This site asks a binder to cover exposed leucines, methionines and a phenylalanine while also accommodating the lysines, arginine and acidic side chains around them. Burying nonpolar surface is generally favorable, but taking water away from a charge is costly unless it gets a partner. The surface is mostly helical and belongs to a SiaC family regulatory phosphoprotein domain-containing protein from Bacteroidales; the sequence here may be just one domain of it.

Target sequence: MDKLFWEGTETTPQVLLDPESQKYEIKGRSFPEDPVEFYQPIFEWIDNNLPEIDHKIIMDMYIEYFNSSSNRMILLIMKKLEEHLMHGKDIHIKWNYDDEEVLGDGQMYSSLIKIPFELNEVSV

Starting minibinder, 65 residues: MSEEERERLERIAEALRRILEEQLDEILEAIQDPDASEDELKFLAEAFDATLKVYAELMERLEEQ

Backbone model:
């Protein structure tokens, strides 16, 4: 099982997928110039690593801003996780928000994806 | 809104949700397919965005009531 880690930038979120620490985080702002290129390694990581994980996975997400192309990629990530949930993996999503727009995005995703969601208000 | 109008909007939302699920499956398959063209990916993404916009607006109306 491999660790995946990138530091966030002004236009891309921090990504941490680490089975050893059991931390699974996507946090920051997302409007990469090439969203497929940026997010593709996460899809590959999920398919290559989740089959070997036996603990509960909480995907901890805090996306302060994202454009429509990132929205699609985030939904596709959630859809990929849902495939593994349907095959017996214990997966939850923690959606952090600090305003009504981000809350609304989480509520919408929760209506489209069968993974259990926790909508968590972040104090500033 | 009336109870009848809410039920109609809920049925439309359910139909849009099924369409969105199918569109996400198509996009996920296409990004993994080495033979898929950039034009095909663009078409699928634009169709999904249009459907999602309508769905999001509908869900806002249902939540306000």
């Amino acid at each position: 099982m491999d660790k995946l880690f990138w530091e966030g930038t002004e236009t891309t979120p921090q990504v941490l997928l680490d089975p050893e620490s059991q931390k699974y985080e996507i946090k920051g702002r997302s409007f990469p110039e090439d969203p497929v290129e940026f997010y593709q390694p996460i899809f590959e990581w999920i398919d290559n690593n989740l089959p070997e994980i036996d603990h509960k996975i909480i995907m901890d997400m805090y996306i302060e801003y994202f454009n429509s192309s990132s929205n699609r990629m985030i939904l596709l990530i959630m859809k990929k996780l849902e495939e593994h949930l349907m095959h017996g993996k214990d997966i939850h999503i923690k959606w952090n928000y600090d305003d009504e727009e981000v809350l609304g995005d989480g509520q919408m995703y929760s209506s489209l994806i069968k993974i259990p969601f926790e909508l968590n208000e972040v104090s500033v | 809104m009336s109870e009848e109008e809410r039920e109609r909007l809920e049925r439309i939302a359910e139909a849009l949700r099924r369409i969105l699920e199918e569109q996400l499956d198509e996009i996920l398959e296409a990004i993994q397919d080495p033979d898929a063209s950039e034009d095909e990916l663009k078409f699928l993404a634009e169709a999904f965005d249009a459907t999602l916009k309508v769905y999001a607006e509908l869900m806002e109306r249902l939540e306000e009531q």

All structures and binding outcomes here come from computation, not from experiments.

The binder starts with two helices against the target. On helix 1, Arg17 and Leu20 touch target Leu112, Leu24 rests on target Leu75 and Leu76, Asp25 pairs with target Lys79, and Leu28 and Ile31 cover target Phe43. On helix 2, Ala45, Phe48 and Asp49 gather around target Arg72, while Leu52 and Tyr55 meet target Met108. Each mutant is made from, and compared with, the working design, meaning the best one so far.

## Mutant 1: L24F

L24F ranks worse than the starting design. The binder's Leu24 lies against target Leu75 and Leu76, and with phenylalanine there the complex cannot be modelled with confidence. Both side chains are hydrophobic, so the likely problem is shape: a broad, rigid ring may not settle where the leucine does.

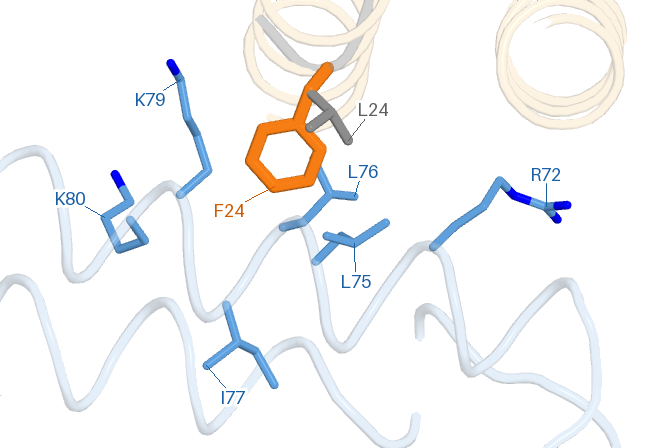
L24F laid onto the earlier pose near target Leu75, Leu76 and Lys79, with the old side chain gray, the new one orange and target residues blue. In every panel, a dashed line is a polar contact in that particular model; the text goes by what most predictions agree on, which may be fewer bonds.

## Mutant 2: R17F

R17F is predicted to destabilize the complex. Binder Arg17 leans on target Leu112, a contact that might seem to invite a nonpolar replacement, yet the phenylalanine mutant has no reliable pose. Arginine can pack with its carbon stem while keeping its charged end in water, and that combination may suit this position.

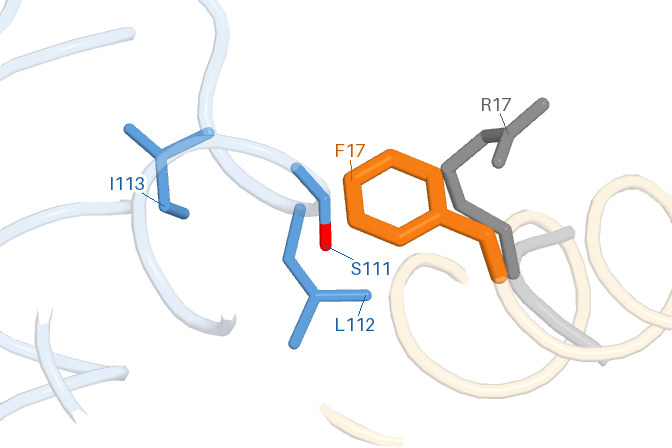
R17F overlaid on the earlier pose, beside target Ser111, Leu112 and Ile113.

## Mutant 3: D25W

With D25W, the modelled interface deteriorates. The edit removes the salt bridge between binder Asp25 and target Lys79, and no trustworthy arrangement emerges for the mutant. Tryptophan can lie along a lysine side chain, but here it apparently offers nothing to make up for the lost charge pair.

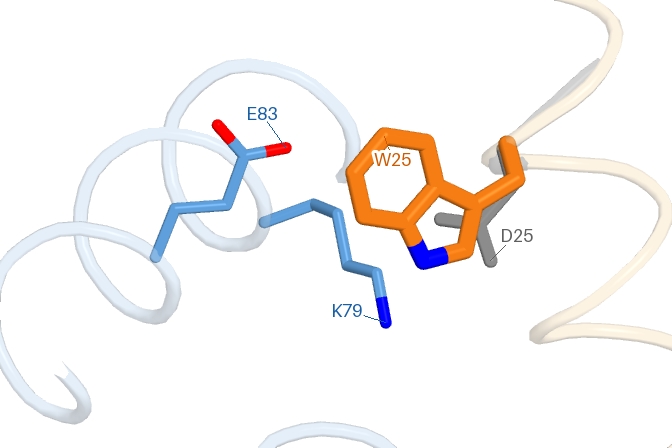
D25W placed on the earlier pose, with target Lys79 and Glu83.

## Mutant 4: L24V

L24V ranks worse. Valine is shorter than leucine and branches next to the backbone, so it probably struggles to reach target Leu75 and Leu76. It is also less favorable in a helix. Since the mutant's placement is uncertain, the two explanations cannot be separated.

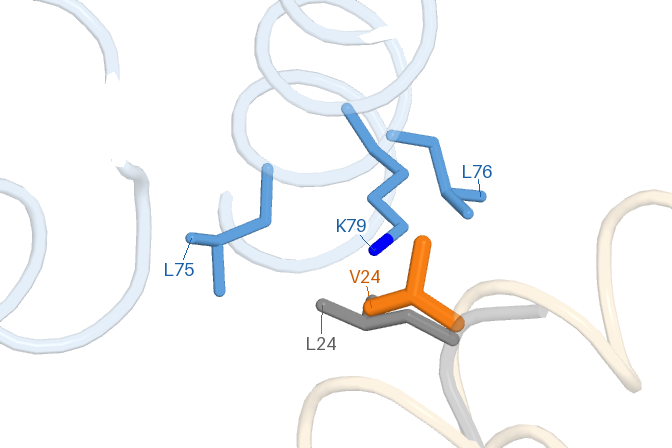
L24V superimposed on the earlier pose, facing target Leu75, Leu76 and Lys79.

## Mutant 5: R17M

The modelled interface deteriorates with R17M. Methionine keeps a flexible chain that could, in principle, touch target Leu112 as the binder's arginine does, but the prediction settles on no convincing pose. Taken with R17F, this suggests that nonpolar contact is only part of what Arg17 contributes.

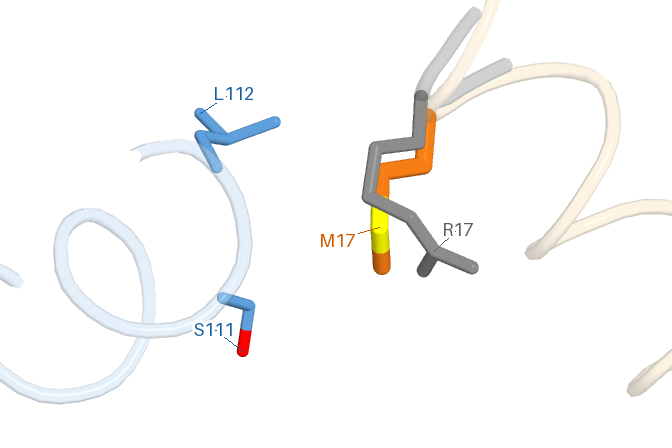
R17M next to target Ser111 and Leu112.

## Mutant 6: Y55Q

Y55Q is predicted to destabilize the complex, so the starting sequence remains the working design. Binder Tyr55 covers target Met108 and Leu112 and hydrogen bonds to target Ser111. Glutamine can also form hydrogen bonds, but it lacks the ring's flat nonpolar face, which may be why this mutant cannot be confidently positioned.

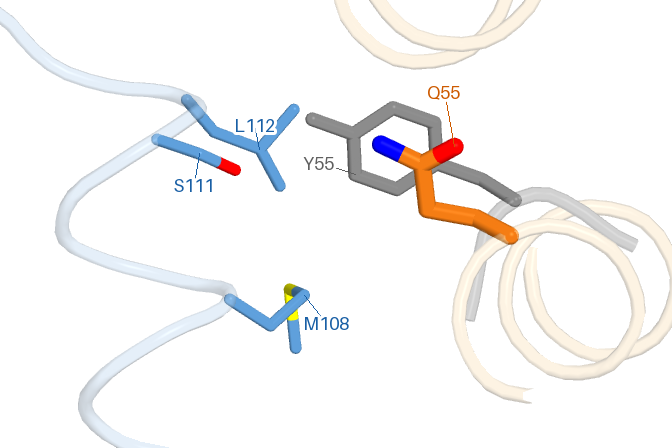
Y55Q with target Met108, Ser111 and Leu112.

## Mutant 7: E21R

E21R ranks far better and becomes the working design. Glu21, on binder helix 1, only grazes target Leu112. The arginine forms a salt bridge with target Glu82, hydrogen bonds to the backbone of Leu112, and lies against target Lys79 and Lys114. Elsewhere, binder Ile31 picks up target Met73.

There are potential costs: the new positive charge is near both lysines, and binder Asp25 now sits close to the similarly charged target Glu83. The likely reading is that arginine's reach brings enough polar partners and packing to outweigh these repulsions.

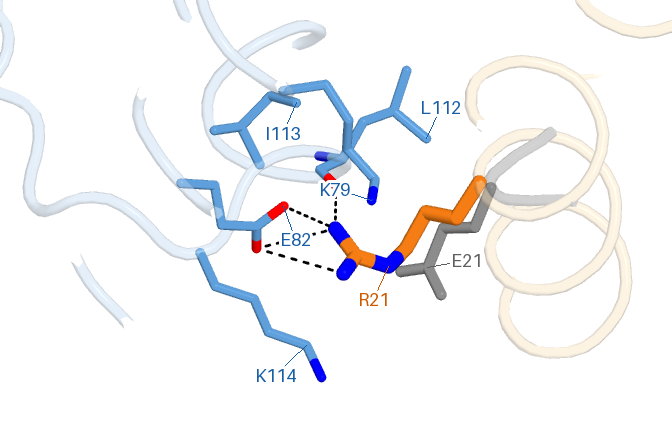
E21R among target Lys79, Glu82, Leu112 and Lys114.

## Mutant 8: L52Y

L52Y is predicted to stabilize the complex and is carried forward with E21R. On binder helix 2, Leu52 touches only target Met108. Tyrosine keeps that contact and extends to target Asn71, Leu75 and Leu112, while binder Met59 also comes against Met108. The ring seems to bridge two helical stretches of the target, and its polar tip is a reasonable match for a patch that includes an asparagine.

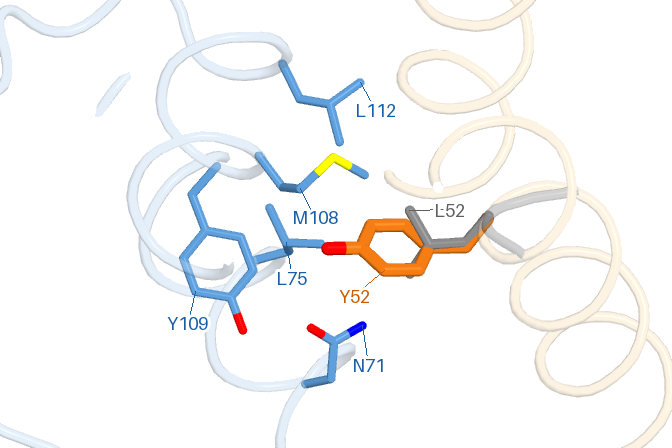
L52Y with target Asn71, Leu75, Met108 and Leu112.

## Mutant 9: D49Y

D49Y ranks far worse than the working design. Binder Asp49 lies against target Arg72 and forms a salt bridge with it, whereas the tyrosine mutant yields no dependable model of the complex. Aromatic rings can stack on arginine, but this one may be too bulky, and it cannot supply the negative charge.

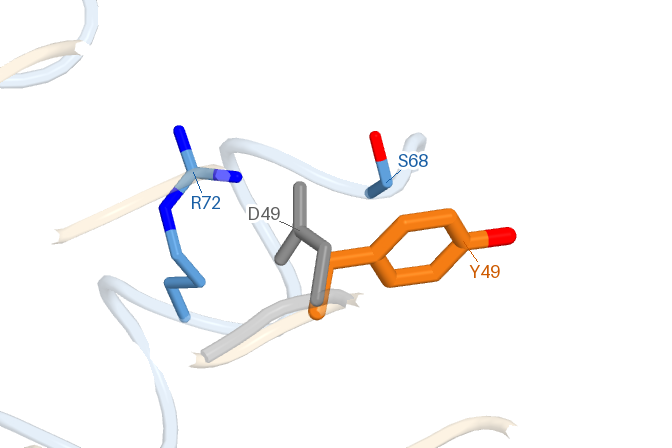
D49Y laid onto the earlier pose, near target Ser68 and Arg72.

## Mutant 10: A45Q

A45Q leaves the ranking essentially unchanged and is not kept. Binder Ala45 touches target Arg72, and glutamine does the same without finding another partner. There appears to be room for a longer neutral side chain here, but little to gain from this one.

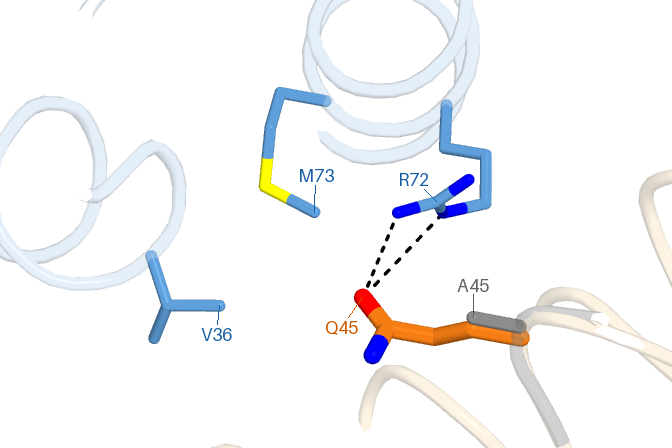
A45Q beside target Val36, Arg72 and Met73.

## Mutant 11: A45R

With A45R, the modelled interface deteriorates. The new binder arginine still touches target Arg72, but puts a positive charge beside it. Binder Tyr52 also loses target Leu75, although binder Leu24 gains target Lys79. Because glutamine is tolerated, repulsion is a more plausible cause than size alone. Unlike the binder's Arg21, this arginine finds no acidic partner on the target to offset its positive neighbor.

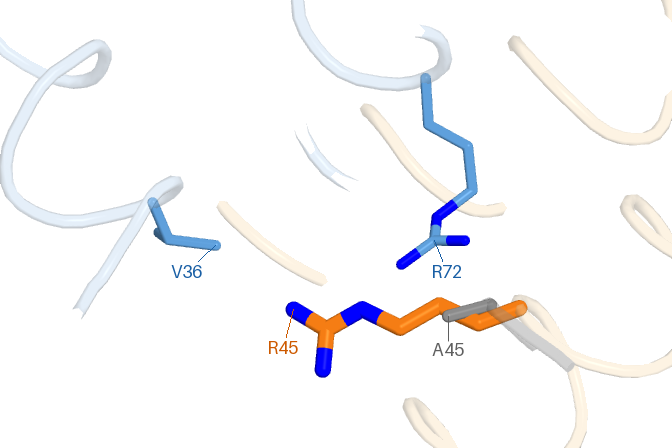
A45R with target Val36 and Arg72.

## Mutant 12: F48D

F48D is predicted to destabilize the complex severely. Binder Phe48 spans target Arg72 and Leu75, and aspartate exchanges that packing for a salt bridge to Arg72. Nearby, binder Ala45 loses Arg72, and binder Tyr52 trades target Asn71 for Arg72. A new charge pair looks attractive in isolation, but it apparently cannot repay the loss of a ring covering nonpolar surface.

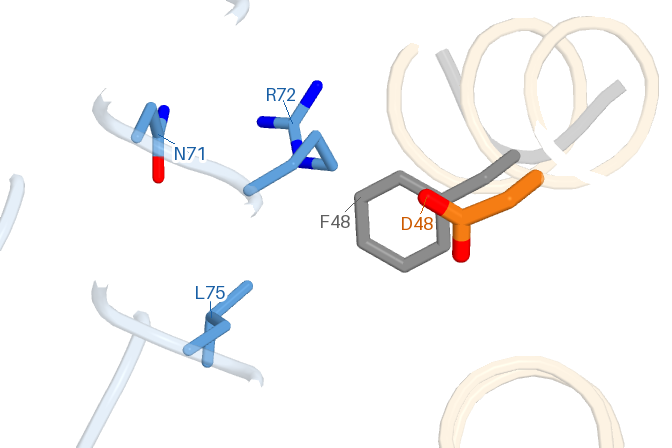
F48D facing target Asn71, Arg72 and Leu75.

## Mutant 13: L24M

The modelled interface improves with L24M, which joins E21R and L52Y in the working design. Methionine retains the leucine's contacts with target Leu75 and Leu76 and adds target Lys79 and Ile113. Farther along helix 1, binder Leu28 reaches Lys79, and binder Gln32 hydrogen bonds to target Asp47.

Phenylalanine and valine both rank worse at this position, albeit in the starting background. A long, unbranched, flexible chain can probably follow this surface in a way that a stiff ring or a short branch cannot.

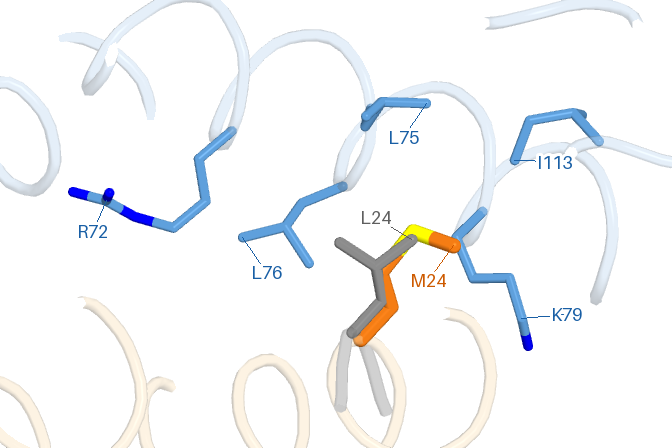
L24M among target Leu75, Leu76, Lys79 and Ile113.

## Mutant 14: D49Q

D49Q ranks far worse. The salt bridge from binder Asp49 to target Arg72 is no longer possible, and the binder's position becomes uncertain. Glutamine is polar, comfortable in helices and smaller than the tyrosine tried earlier. Two such different neutral replacements faring badly points to the negative charge as the important feature.

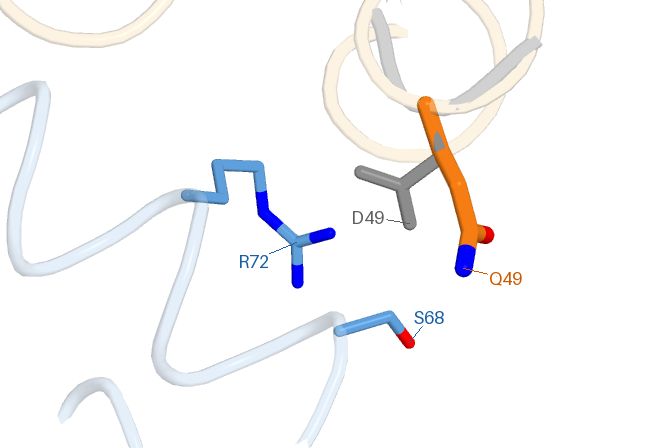
D49Q overlaid on the earlier pose, with target Ser68 and Arg72.

## Mutant 15: F48P

The modelled interface deteriorates sharply with F48P. Proline still touches target Arg72 but gives up the phenylalanine's contact with target Leu75. The binder's Arg21, Met24 and Ala45 lose target Lys114, Ile113 and Arg72 respectively, while its Ala56 gains target Met108.

Proline lacks the backbone NH needed for helical hydrogen bonding, so distortion of helix 2 could explain these scattered changes. As in F48D, position 48 also stops covering Leu75, which may be a shared cause.

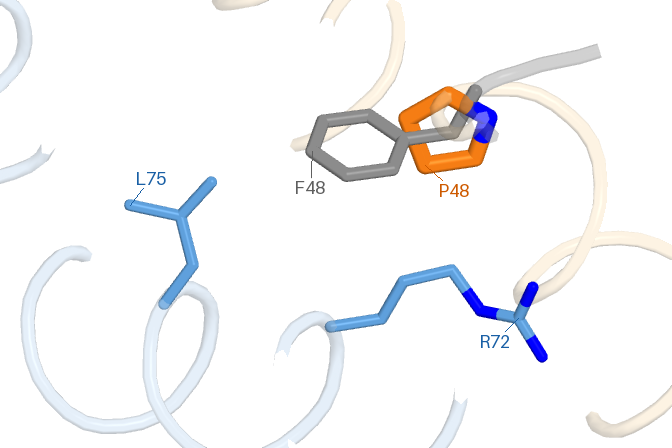
F48P next to target Arg72 and Leu75.

## Mutant 16: M24A

M24A is predicted to destabilize the complex greatly. Binder Met24 reaches target Leu75, Leu76, Lys79 and Ile113, and trimming it to a methyl group leaves no credible pose. Alanine is an excellent helix former, so missing packing is a likelier explanation than a weakened helix, in line with the result for the short valine.

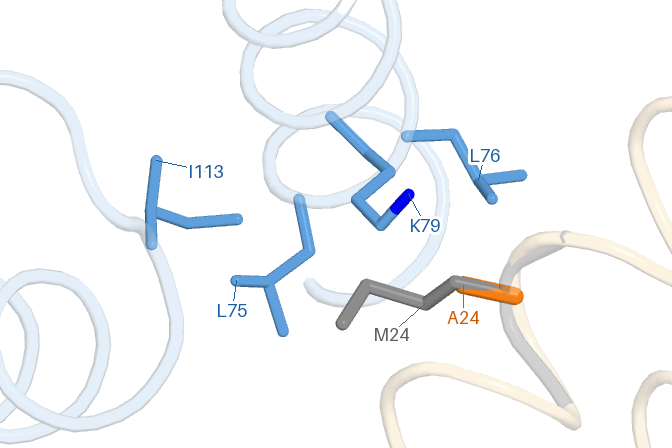
M24A placed on the earlier pose, opposite target Leu75, Leu76, Lys79 and Ile113.

## Mutant 17: R17Y

R17Y ranks far worse. Tyrosine touches target Leu112, as the arginine does, but packing is lost elsewhere: binder Arg21 with target Lys114, binder Met24 with target Ile113, and binder Tyr52 with target Asn71. The ring may nudge the whole binder out of its best fit, though the local contacts do not explain so large a drop.

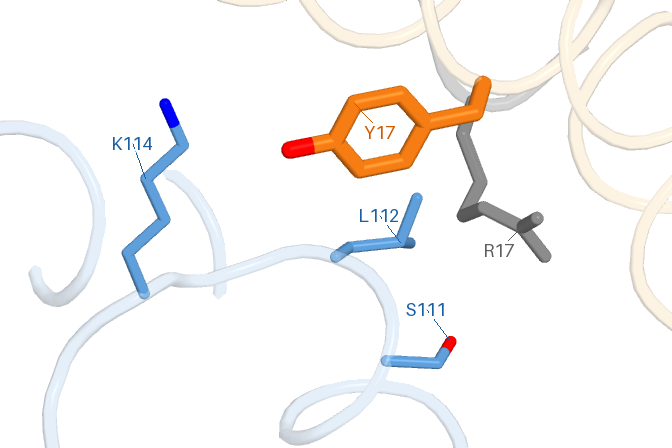
R17Y beside target Ser111, Leu112 and Lys114.

## The final design and what the predictions favor

The best design carries E21R, L24M and L52Y. It ranks far better than the start, and its interface is predicted with confidence.

Final sequence: MSEEERERLERIAEALRRILREQMDEILEAIQDPDASEDELKFLAEAFDATYKVYAELMERLEEQ

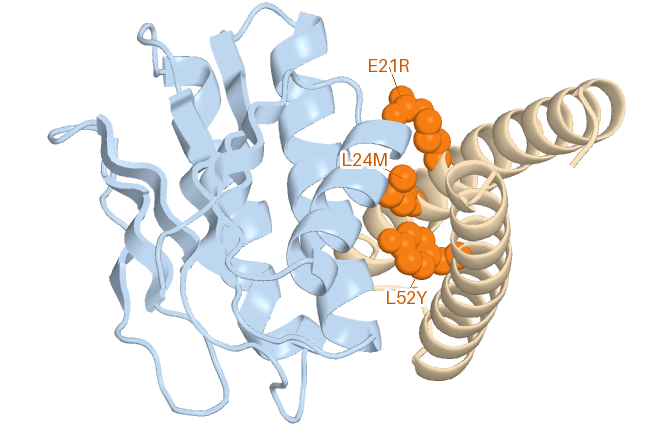
The whole final complex, with the target pale blue, the binder pale orange and the side chains from E21R, L24M and L52Y as orange spheres.

Over the target's nonpolar surface, the predictions favor side chains with enough reach and the right shape. Binder position 24 does best with flexible methionine against target Leu75, Leu76 and Ile113. On helix 2, aromatic rings are preferred: Phe48 over target Arg72 and Leu75, Tyr52 between target Leu75 and Met108, and Tyr55 over target Met108 and Leu112, with a hydrogen bond to Ser111. The binder's Leu20, Ile27, Leu28, Ile31 and Met59 extend the modelled packing, but no edit tests them.

Around that surface, the predictions favor charges with specific partners. Binder Arg21, the largest single gain, reaches target Glu82 and the backbone of Leu112. Binder Asp49 should stay paired with target Arg72 and, on the thinner evidence of one bulky replacement, Asp25 with target Lys79. Binder Arg17 outranks every substitute tried, although its contact with Leu112 does not reveal why. Position 45 accepts either alanine or glutamine.

The changes to avoid in the binder, according to these predictions, are a short side chain or a rigid ring at 24, aspartate or proline at 48, glutamine in place of the ring at 55, neutral residues at 49, large hydrophobic residues at 17 or 25, and an unpartnered positive charge at 45 beside the target's Arg72.